The target, a four helix bundle protein: MIVCLNLIFTAMNFRFESLDIWKESIDLTNILFDIADLAEEKKKYKFAEQLNGAALSISNNIAEGSGSYSNKDFANFLNISRRSIFECANILHVYEKRRIITEDQRLNLNDKLLELSKKIHFFRKSLIN

The starting minibinder, 63 residues long: DEKEKKAKKLIKKLEILEEKKKEKNEELRNVSKDNGDEKDELYEQIGQIEMIQLQTAQALESV

Here is the predicted structure of the unmutated complex.
Amino acid sequence: MIVCLNLIFTAMNFRFESLDIWKESIDLTNILFDIADLAEEKKKYKFAEQLNGAALSISNNIAEGSGSYSNKDFANFLNISRRSIFECANILHVYEKRRIITEDQRLNLNDKLLELSKKIHFFRKSLIN
Amino acid sequence: DEKEKKAKKLIKKLEILEEKKKEKNEELRNVSKDNGDEKDELYEQIGQIEMIQLQTAQALESV
Repeated sequence: MIVCLNLIFTAMNFRFESLDIWKESIDLTNILFDIADLAEEKKKYKFAEQLNGAALSISNNIAEGSGSYSNKDFANFLNISRRSIFECANILHVYEKRRIITEDQRLNLNDKLLELSKKIHFFRKSLIN
Repeated sequence: DEKEKKAKKLIKKLEILEEKKKEKNEELRNVSKDNGDEKDELYEQIGQIEMIQLQTAQALESV
């Protein structure tokens, strides 16, 4: 049963879907979308739009990069994904200053962003070595 | 056939790599937050496993 599921998953899915960095980026993007909704509830639509864009860019660049013909090109996409993580971290500081989120919420999200950033960094390192 | 045999080998390799990755992720969850060097070593090992998974998946696509 598990072997059959893995066979179907691998044969029918895109190569990026097995990567933990991609799976975790999708979960984190979804969490960040929930956070952007808090800004939208306060009618701060520009703040919501900016966070949604940066958050989606994390997973988009992992997925797009996995389609690259070379590891060097994939590594470049992974660098963009990491930079989008940094952009999210900066936006969350602004959300806290504007009282859209609490300090505890920001610190929790910061830990998740840092961990994903490190996983992307080391995966990228493996591609180019 | 020969294509089927090659695909089964690659899928088995992916299964083994997934189990190794699960073990490394469990180790990572048990590392103290303050032990950055041990965490970085595990991150590197997981990244290497995922690189091999990607290569194996690419080979499977060519079967």

The binder met the target mainly through its second helix. Binder Asp40, Tyr43 and Glu44 gathered around target Phe122 and the lysines beside it, while binder Glu50, Met51 and Leu54 covered a largely hydrophobic patch that included target Leu19, Phe74, Phe123 and Leu127. Further along, binder Glu61 paired with target Arg15, and from the first helix Lys21 and Asn25 reached target Asp20. All structures and binding effects here were computed, not measured, and could be mistaken.

The first mutant, Gln48 to Ala, left predicted binding about the same. This second-helix residue had made a backbone hydrogen bond to target Ser126, which alanine only grazed. The salt bridge from binder Glu44 to target Lys125 also went, at little apparent cost. The starting design remained the parent.

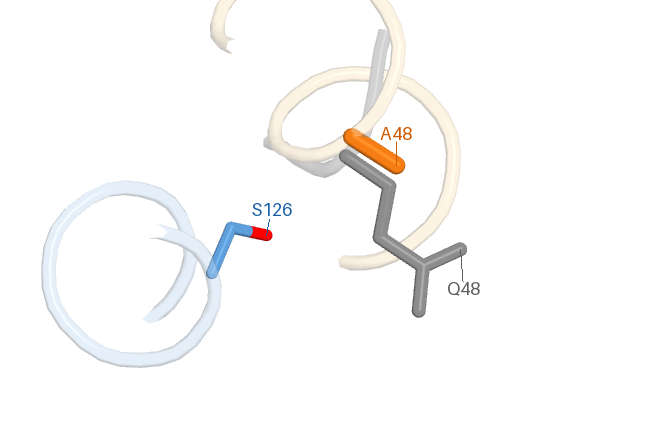
Gln48 to Ala beside target Ser126, with the old side chain gray, the new one orange and the target blue. These views use one predicted model apiece and draw its polar contacts as dashes; a bond that most other predictions lack is treated as absent in the text.

Compared with the parent, the mutant carrying Glu44 to Val and Glu61 to His showed a large loss of predicted affinity. The glutamates had paired with target Lys125 and Arg15, toward opposite ends of the binder's second helix. Removing both charges may have loosened it, but no reliable complex emerged to inspect.

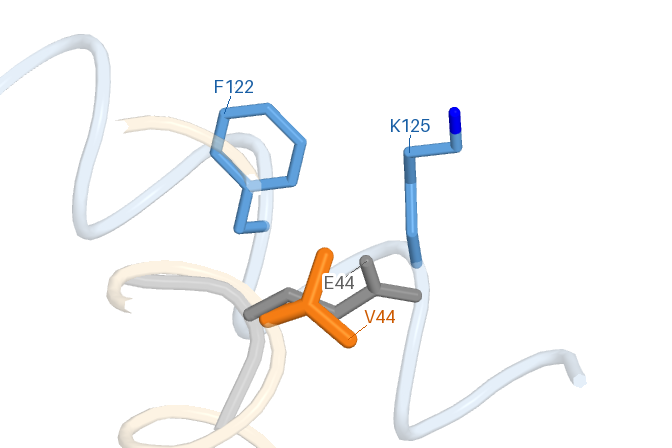
Glu44 to Val, with target Phe122 and Lys125.

Glu44 to Val, Glu50 to Trp and Gln58 to Tyr together were predicted to strongly disfavor complex formation. They removed the acid facing target Lys125 and put large rings at positions that had faced Asp20, Phe123 and Arg15. Crowding was plausible, although the binder could not be placed with confidence.

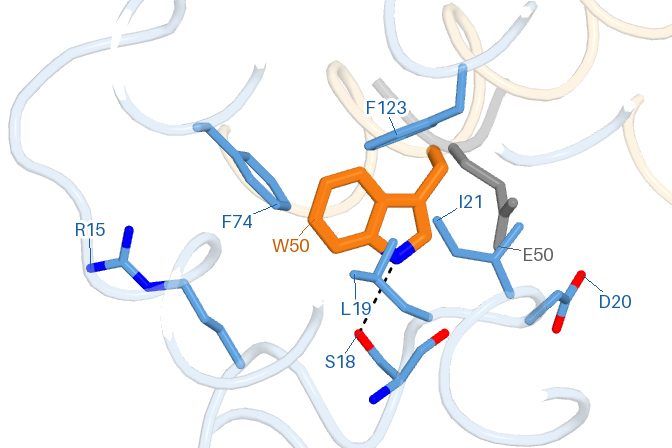
Glu50 to Trp among target residues including Leu19, Asp20 and Phe123.

With Leu14 to Ile, Leu28 to Asp and Leu60 to Ala, much of the computed affinity was lost. Binder Leu28 had only brushed target Glu115 and Lys119, and the other leucines had no lasting contact, so the interface offered little explanation. The mutant's docking was uncertain; perhaps the leucines supported the binder's own fold.

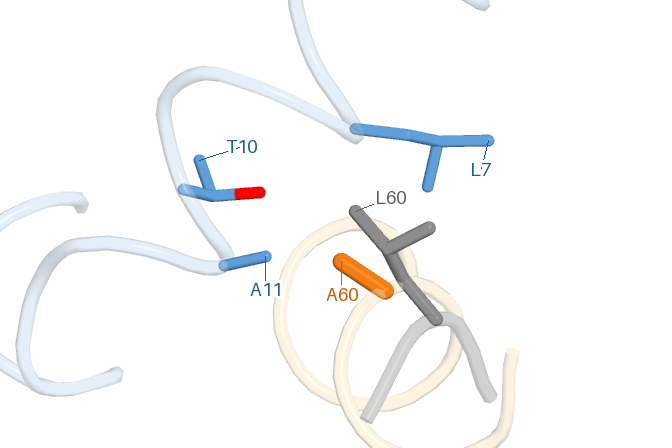
Leu60 to Ala, with target Leu7, Thr10 and Ala11.

The verdict on Leu14 to Val with Glu61 to Ile was poorer predicted binding. Position 14 stayed off the target, while isoleucine gave up the salt bridge to target Arg15 and found no replacement. That seemed the likelier cause, despite new packing between binder Leu54 and target Leu19.

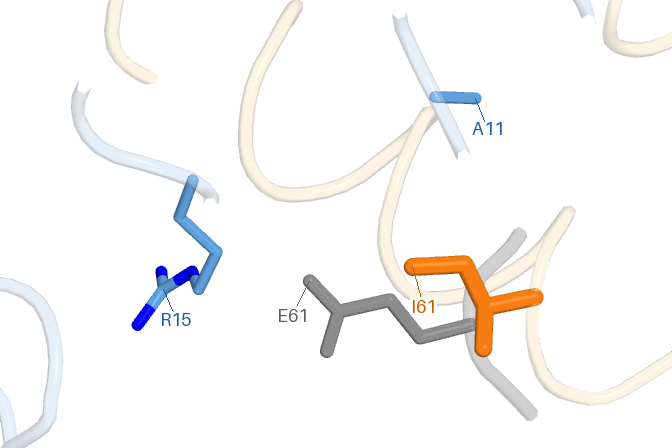
Glu61 to Ile, with target Ala11 and Arg15.

Against the parent, the Met51 to Val mutant gained predicted affinity. Methionine, midway along the second helix, had rested on target Ser126 and Leu127; valine kept both and added Phe123. A compact hydrophobic side chain may have seated better here, though the surroundings changed too: binder Ala57 met target Arg15, and binder Gln48 lost its backbone hydrogen bond. This mutant became the parent.

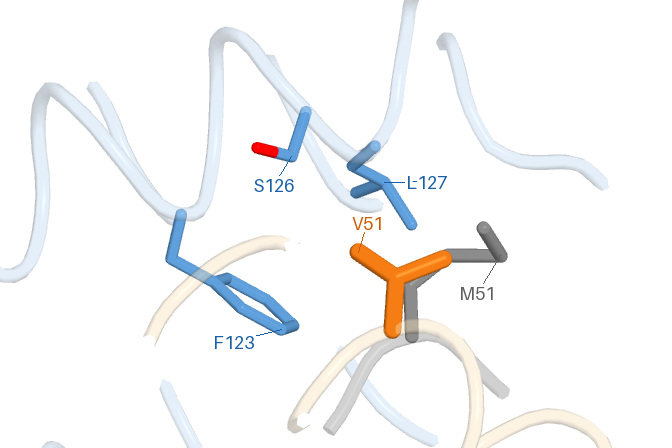
Met51 to Val, with target Phe123, Ser126 and Leu127.

Ile11 to Phe was expected to leave complex formation essentially unaffected. Isoleucine, on the first helix, had made no persistent contact, whereas the ring reached target Phe9. That extra packing apparently counted for little, and the parent kept Ile11.

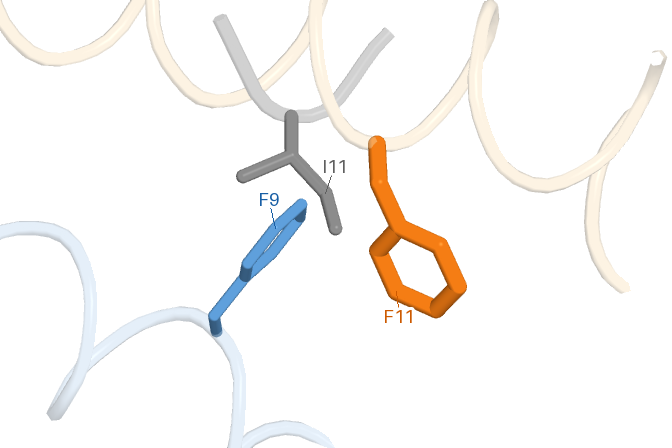
Ile11 to Phe, with target Phe9.

As a result of Glu50 to Met, Leu54 to Phe and Ala57 to Arg, modelled affinity rose. Methionine removed a negative charge next to target Asp20, giving up a hydrogen bond to its backbone and contact with Leu19, but lying against Asp20, Ile21 and Phe123. Phenylalanine kept target Arg15 and Phe74 and added Leu19 and Ser66, while arginine hydrogen-bonded to target Ser18. The binder shifted, bringing its Ile11 onto target Val3 and Asn6 and breaking hydrogen bonds made by its Lys21 and Asn25. All three mutations were carried forward, their separate shares unresolved by this mutant.

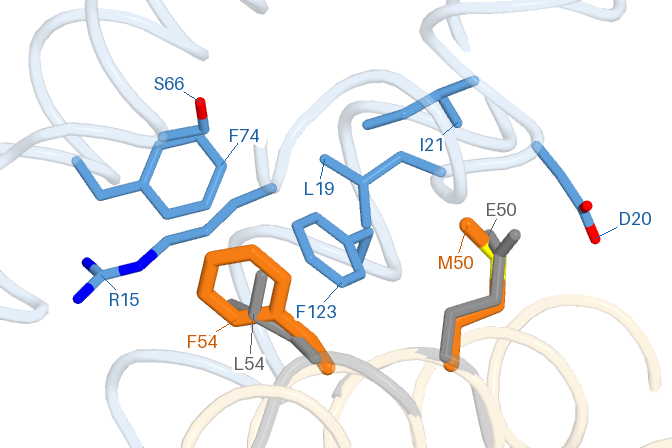
Glu50 to Met and Leu54 to Phe among target residues including Leu19, Asp20, Ile21, Phe74 and Phe123.

Ile11 to Phe with Gln58 to Lys came out with improved predicted binding. In the shifted pose, the ring kept target Val3 and Asn6 and extended to Leu7. Lysine lay against target Arg15 as glutamine had, but brought like charges together. The added hydrophobic packing was the easier explanation, though neither mutation was tested alone in this parent. Both were kept.

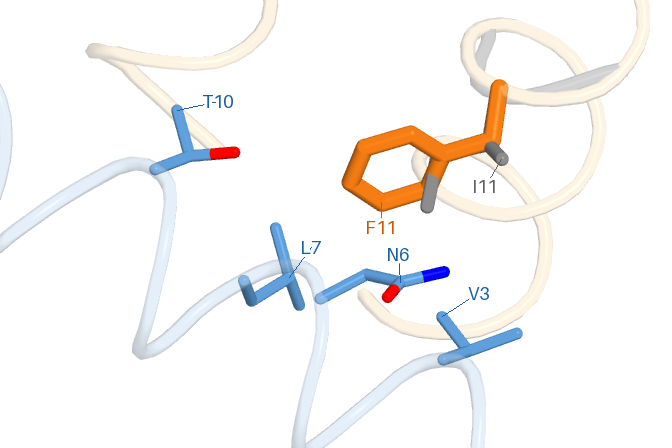
Ile11 to Phe, with target Val3, Asn6, Leu7 and Thr10.

Relative to that new parent, the mutant carrying Asn25 to Thr, Gln45 to Asn and Glu61 to Gln lost predicted affinity. Positions 25 and 45 had no stable target contact before or after. At 61, the salt bridge to target Arg15 became a hydrogen bond from a neutral amide, suggesting that the charge itself mattered.

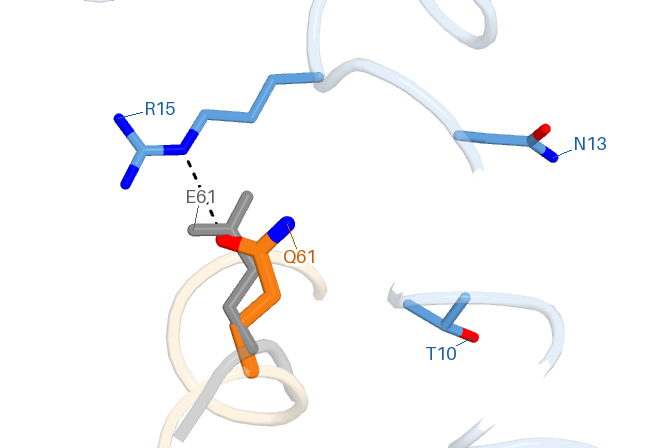
Glu61 to Gln, with target Thr10, Asn13 and Arg15.

Asp40 to Gln, Glu44 to Leu and Met50 to His were computed to weigh heavily against complex formation. The acids had flanked target Phe122 and paired with Lys118 and Lys125, which their neutral replacements could not do, and histidine made the position facing Ile21 and Phe123 more polar. With no trustworthy pose, these remained possible causes only.

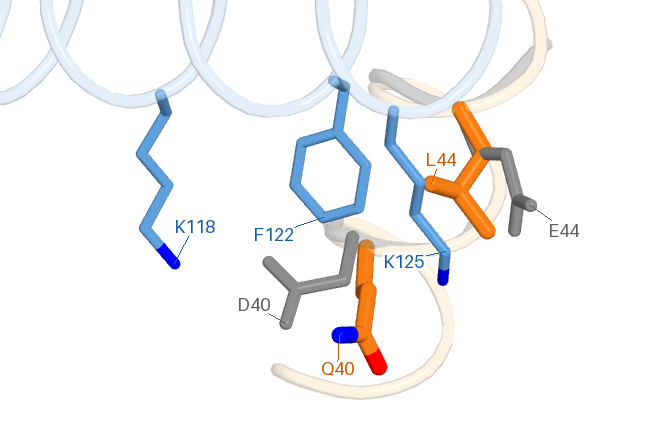
Glu44 to Leu and Asp40 to Gln, laid onto the parent's pose, with target Lys118, Phe122 and Lys125.

On reverting Phe54 to Leu, predicted affinity fell. Leucine still touched target Arg15 and Phe74 but no longer reached Leu19 or Ser66, and binder Glu44 lost its salt bridge to target Lys125. This single mutation showed that the ring contributed, probably by covering more of the patch.

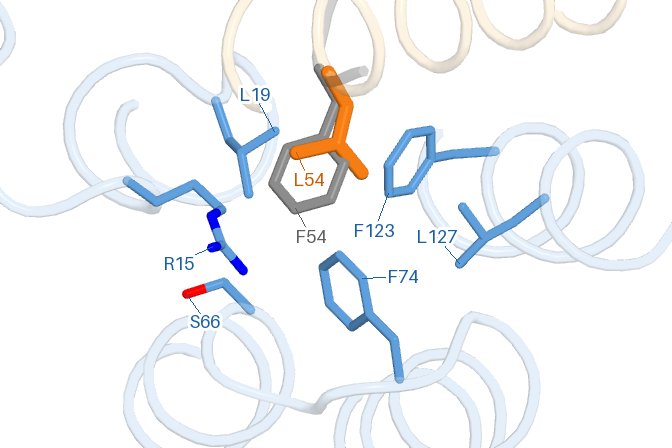
Phe54 to Leu among target residues including Arg15, Leu19, Ser66 and Phe74.

For Met50 to Leu with Phe54 to Leu, the result was much poorer predicted binding. The losses seen with Leu54 alone recurred, and Leu50 kept target Asp20 and Phe123 but missed Ile21. The steeper drop suggested that methionine's longer, flexible chain suited this spot better than a branched one.

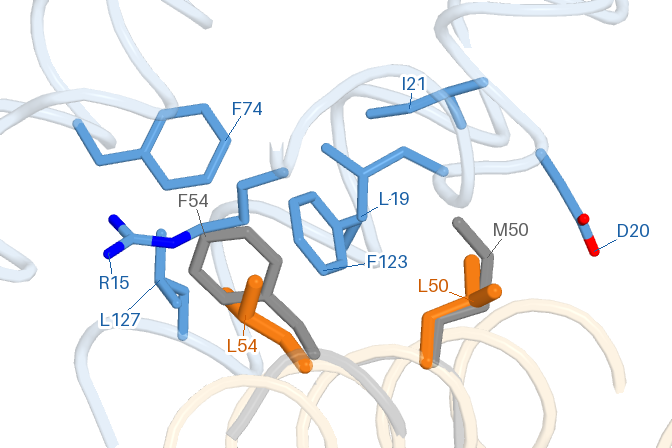
Phe54 to Leu and Met50 to Leu among target residues including Leu19, Ile21, Phe74 and Phe123.

Next to the parent, the Arg57 to Leu mutant showed lower computed affinity. Arginine had lain against target Ser18 and hydrogen-bonded to it; leucine, shorter and with no side-chain donor, only skimmed Ser18 and Arg15. Binder Glu4 and Phe11 also lost touch with target Val3, so the arginine may have helped set the overall pose.

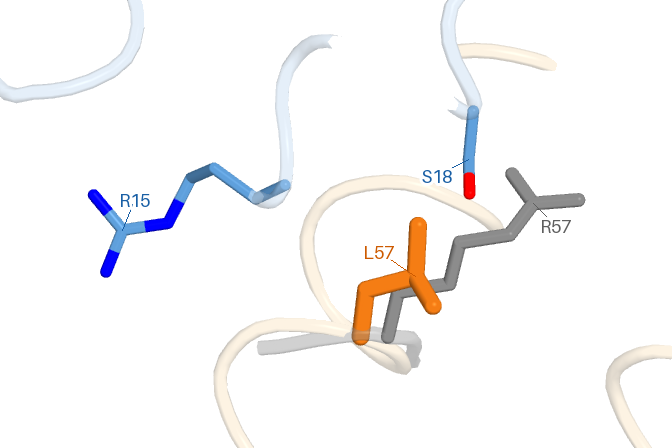
Arg57 to Leu, with target Arg15 and Ser18.

Gln48 to Met with Met50 to Tyr was predicted to disfavor the complex strongly. The backbone hydrogen bond from position 48 to target Ser126, present again in this parent, disappeared, while tyrosine kept methionine's target partners Asp20, Ile21 and Phe123. Since that bond had been dispensable earlier, the contacts did not explain so large a drop. The rigid ring may have fitted poorly.

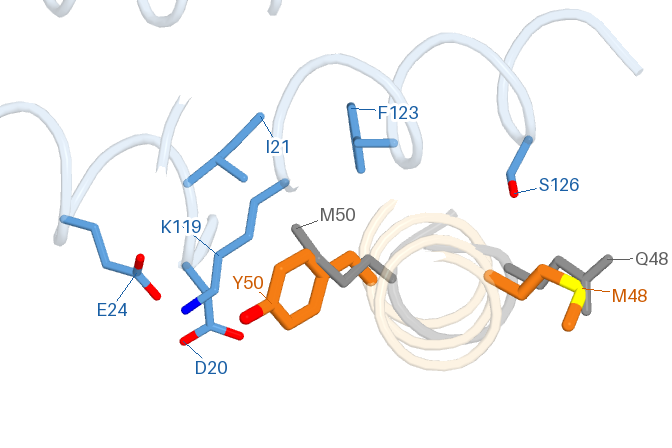
Met50 to Tyr and Gln48 to Met among target residues including Asp20, Ile21, Phe123 and Ser126.

With Tyr43 to Trp and Lys58 to Trp, modelled affinity dropped sharply. Trp43 retained target Lys118, Lys119 and Phe122 and added Glu115, and Trp58 stayed against target Arg15 without the charge repulsion. Nothing in those contacts accounted for the loss, though either indole might have been too bulky.

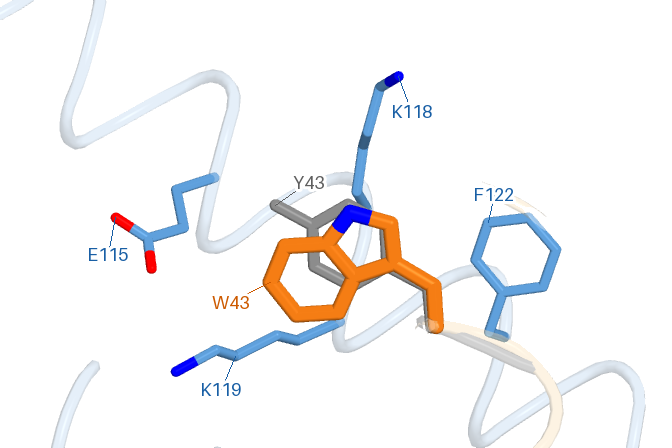
Tyr43 to Trp, with target Glu115, Lys118, Lys119 and Phe122.

The upshot of Val51 to Pro, Leu60 to Met and Glu61 to Ser was far poorer predicted binding. Proline lost target Leu127 and, lacking a backbone amide hydrogen, probably strained the second helix. Serine traded the salt bridge to target Arg15 for contact with Thr10, and methionine reached target Asn6. Either the proline or the missing charge could have dominated.

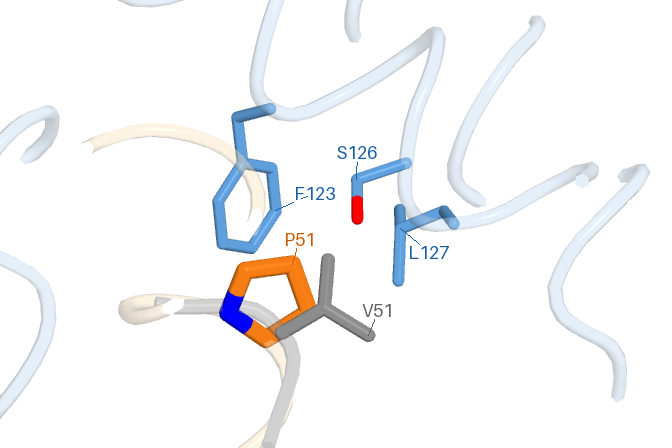
Val51 to Pro, with target Phe123, Ser126 and Leu127.

Compared with the parent, the Val51 to Leu mutant showed no real change in predicted affinity. Leucine touched target Phe123, Ser126 and Leu127 just as valine had, suggesting that either branched side chain would serve. Binder Arg57 exchanged its packing on target Ser18 for contacts with Thr10 and Asn13, to no net benefit, and Val51 stayed.

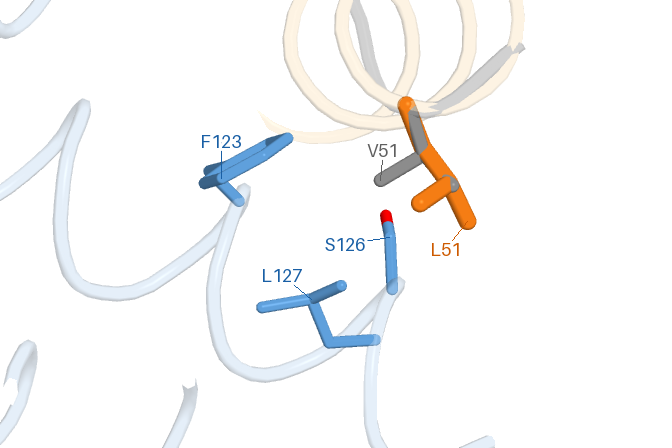
Val51 to Leu, with target Phe123, Ser126 and Leu127.

The best design overall carried Ile11 to Phe, Glu50 to Met, Met51 to Val, Leu54 to Phe, Ala57 to Arg and Gln58 to Lys. It was predicted to bind far better than the start, with a confidently modelled interface.

Its sequence was: DEKEKKAKKLFKKLEILEEKKKEKNEELRNVSKDNGDEKDELYEQIGQIMVIQFQTRKALESV

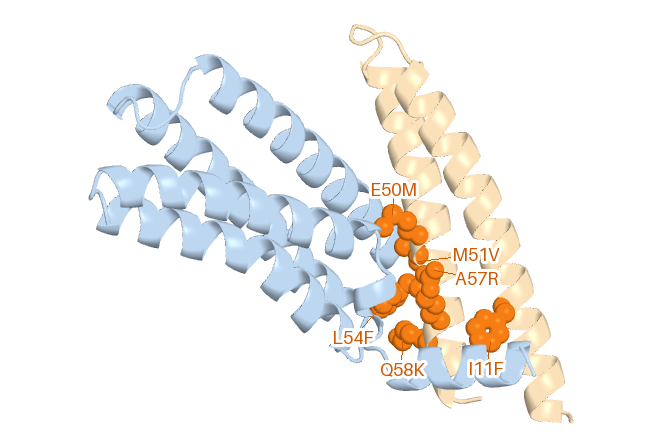
The final complex, with the target pale blue, the binder pale orange and side chains that differ from the start as orange spheres.

For this target, the predictions favored a binder helix with a hydrophobic middle and acids toward both ends. The middle did best with flexible methionine at 50 against target Ile21 and Phe123, valine or leucine at 51 against Phe123 and Leu127, and phenylalanine at 54 spanning Leu19 and Phe74. Around it, they favored binder Arg57 by target Ser18, binder Glu61 paired with target Arg15, and binder Asp40, Tyr43 and Glu44 around target Phe122 and its lysines, although these acids and the tyrosine were only ever mutated in combinations. On the first helix, Phe11 accompanied a gain only once it faced target Val3, Asn6 and Leu7, and then together with Lys58. The predictions went against leucine at 50, 54 or 57, and against combinations that removed the flanking acids, put large rings at 50 or 58 or tryptophan at 43, or placed proline within the binding helix.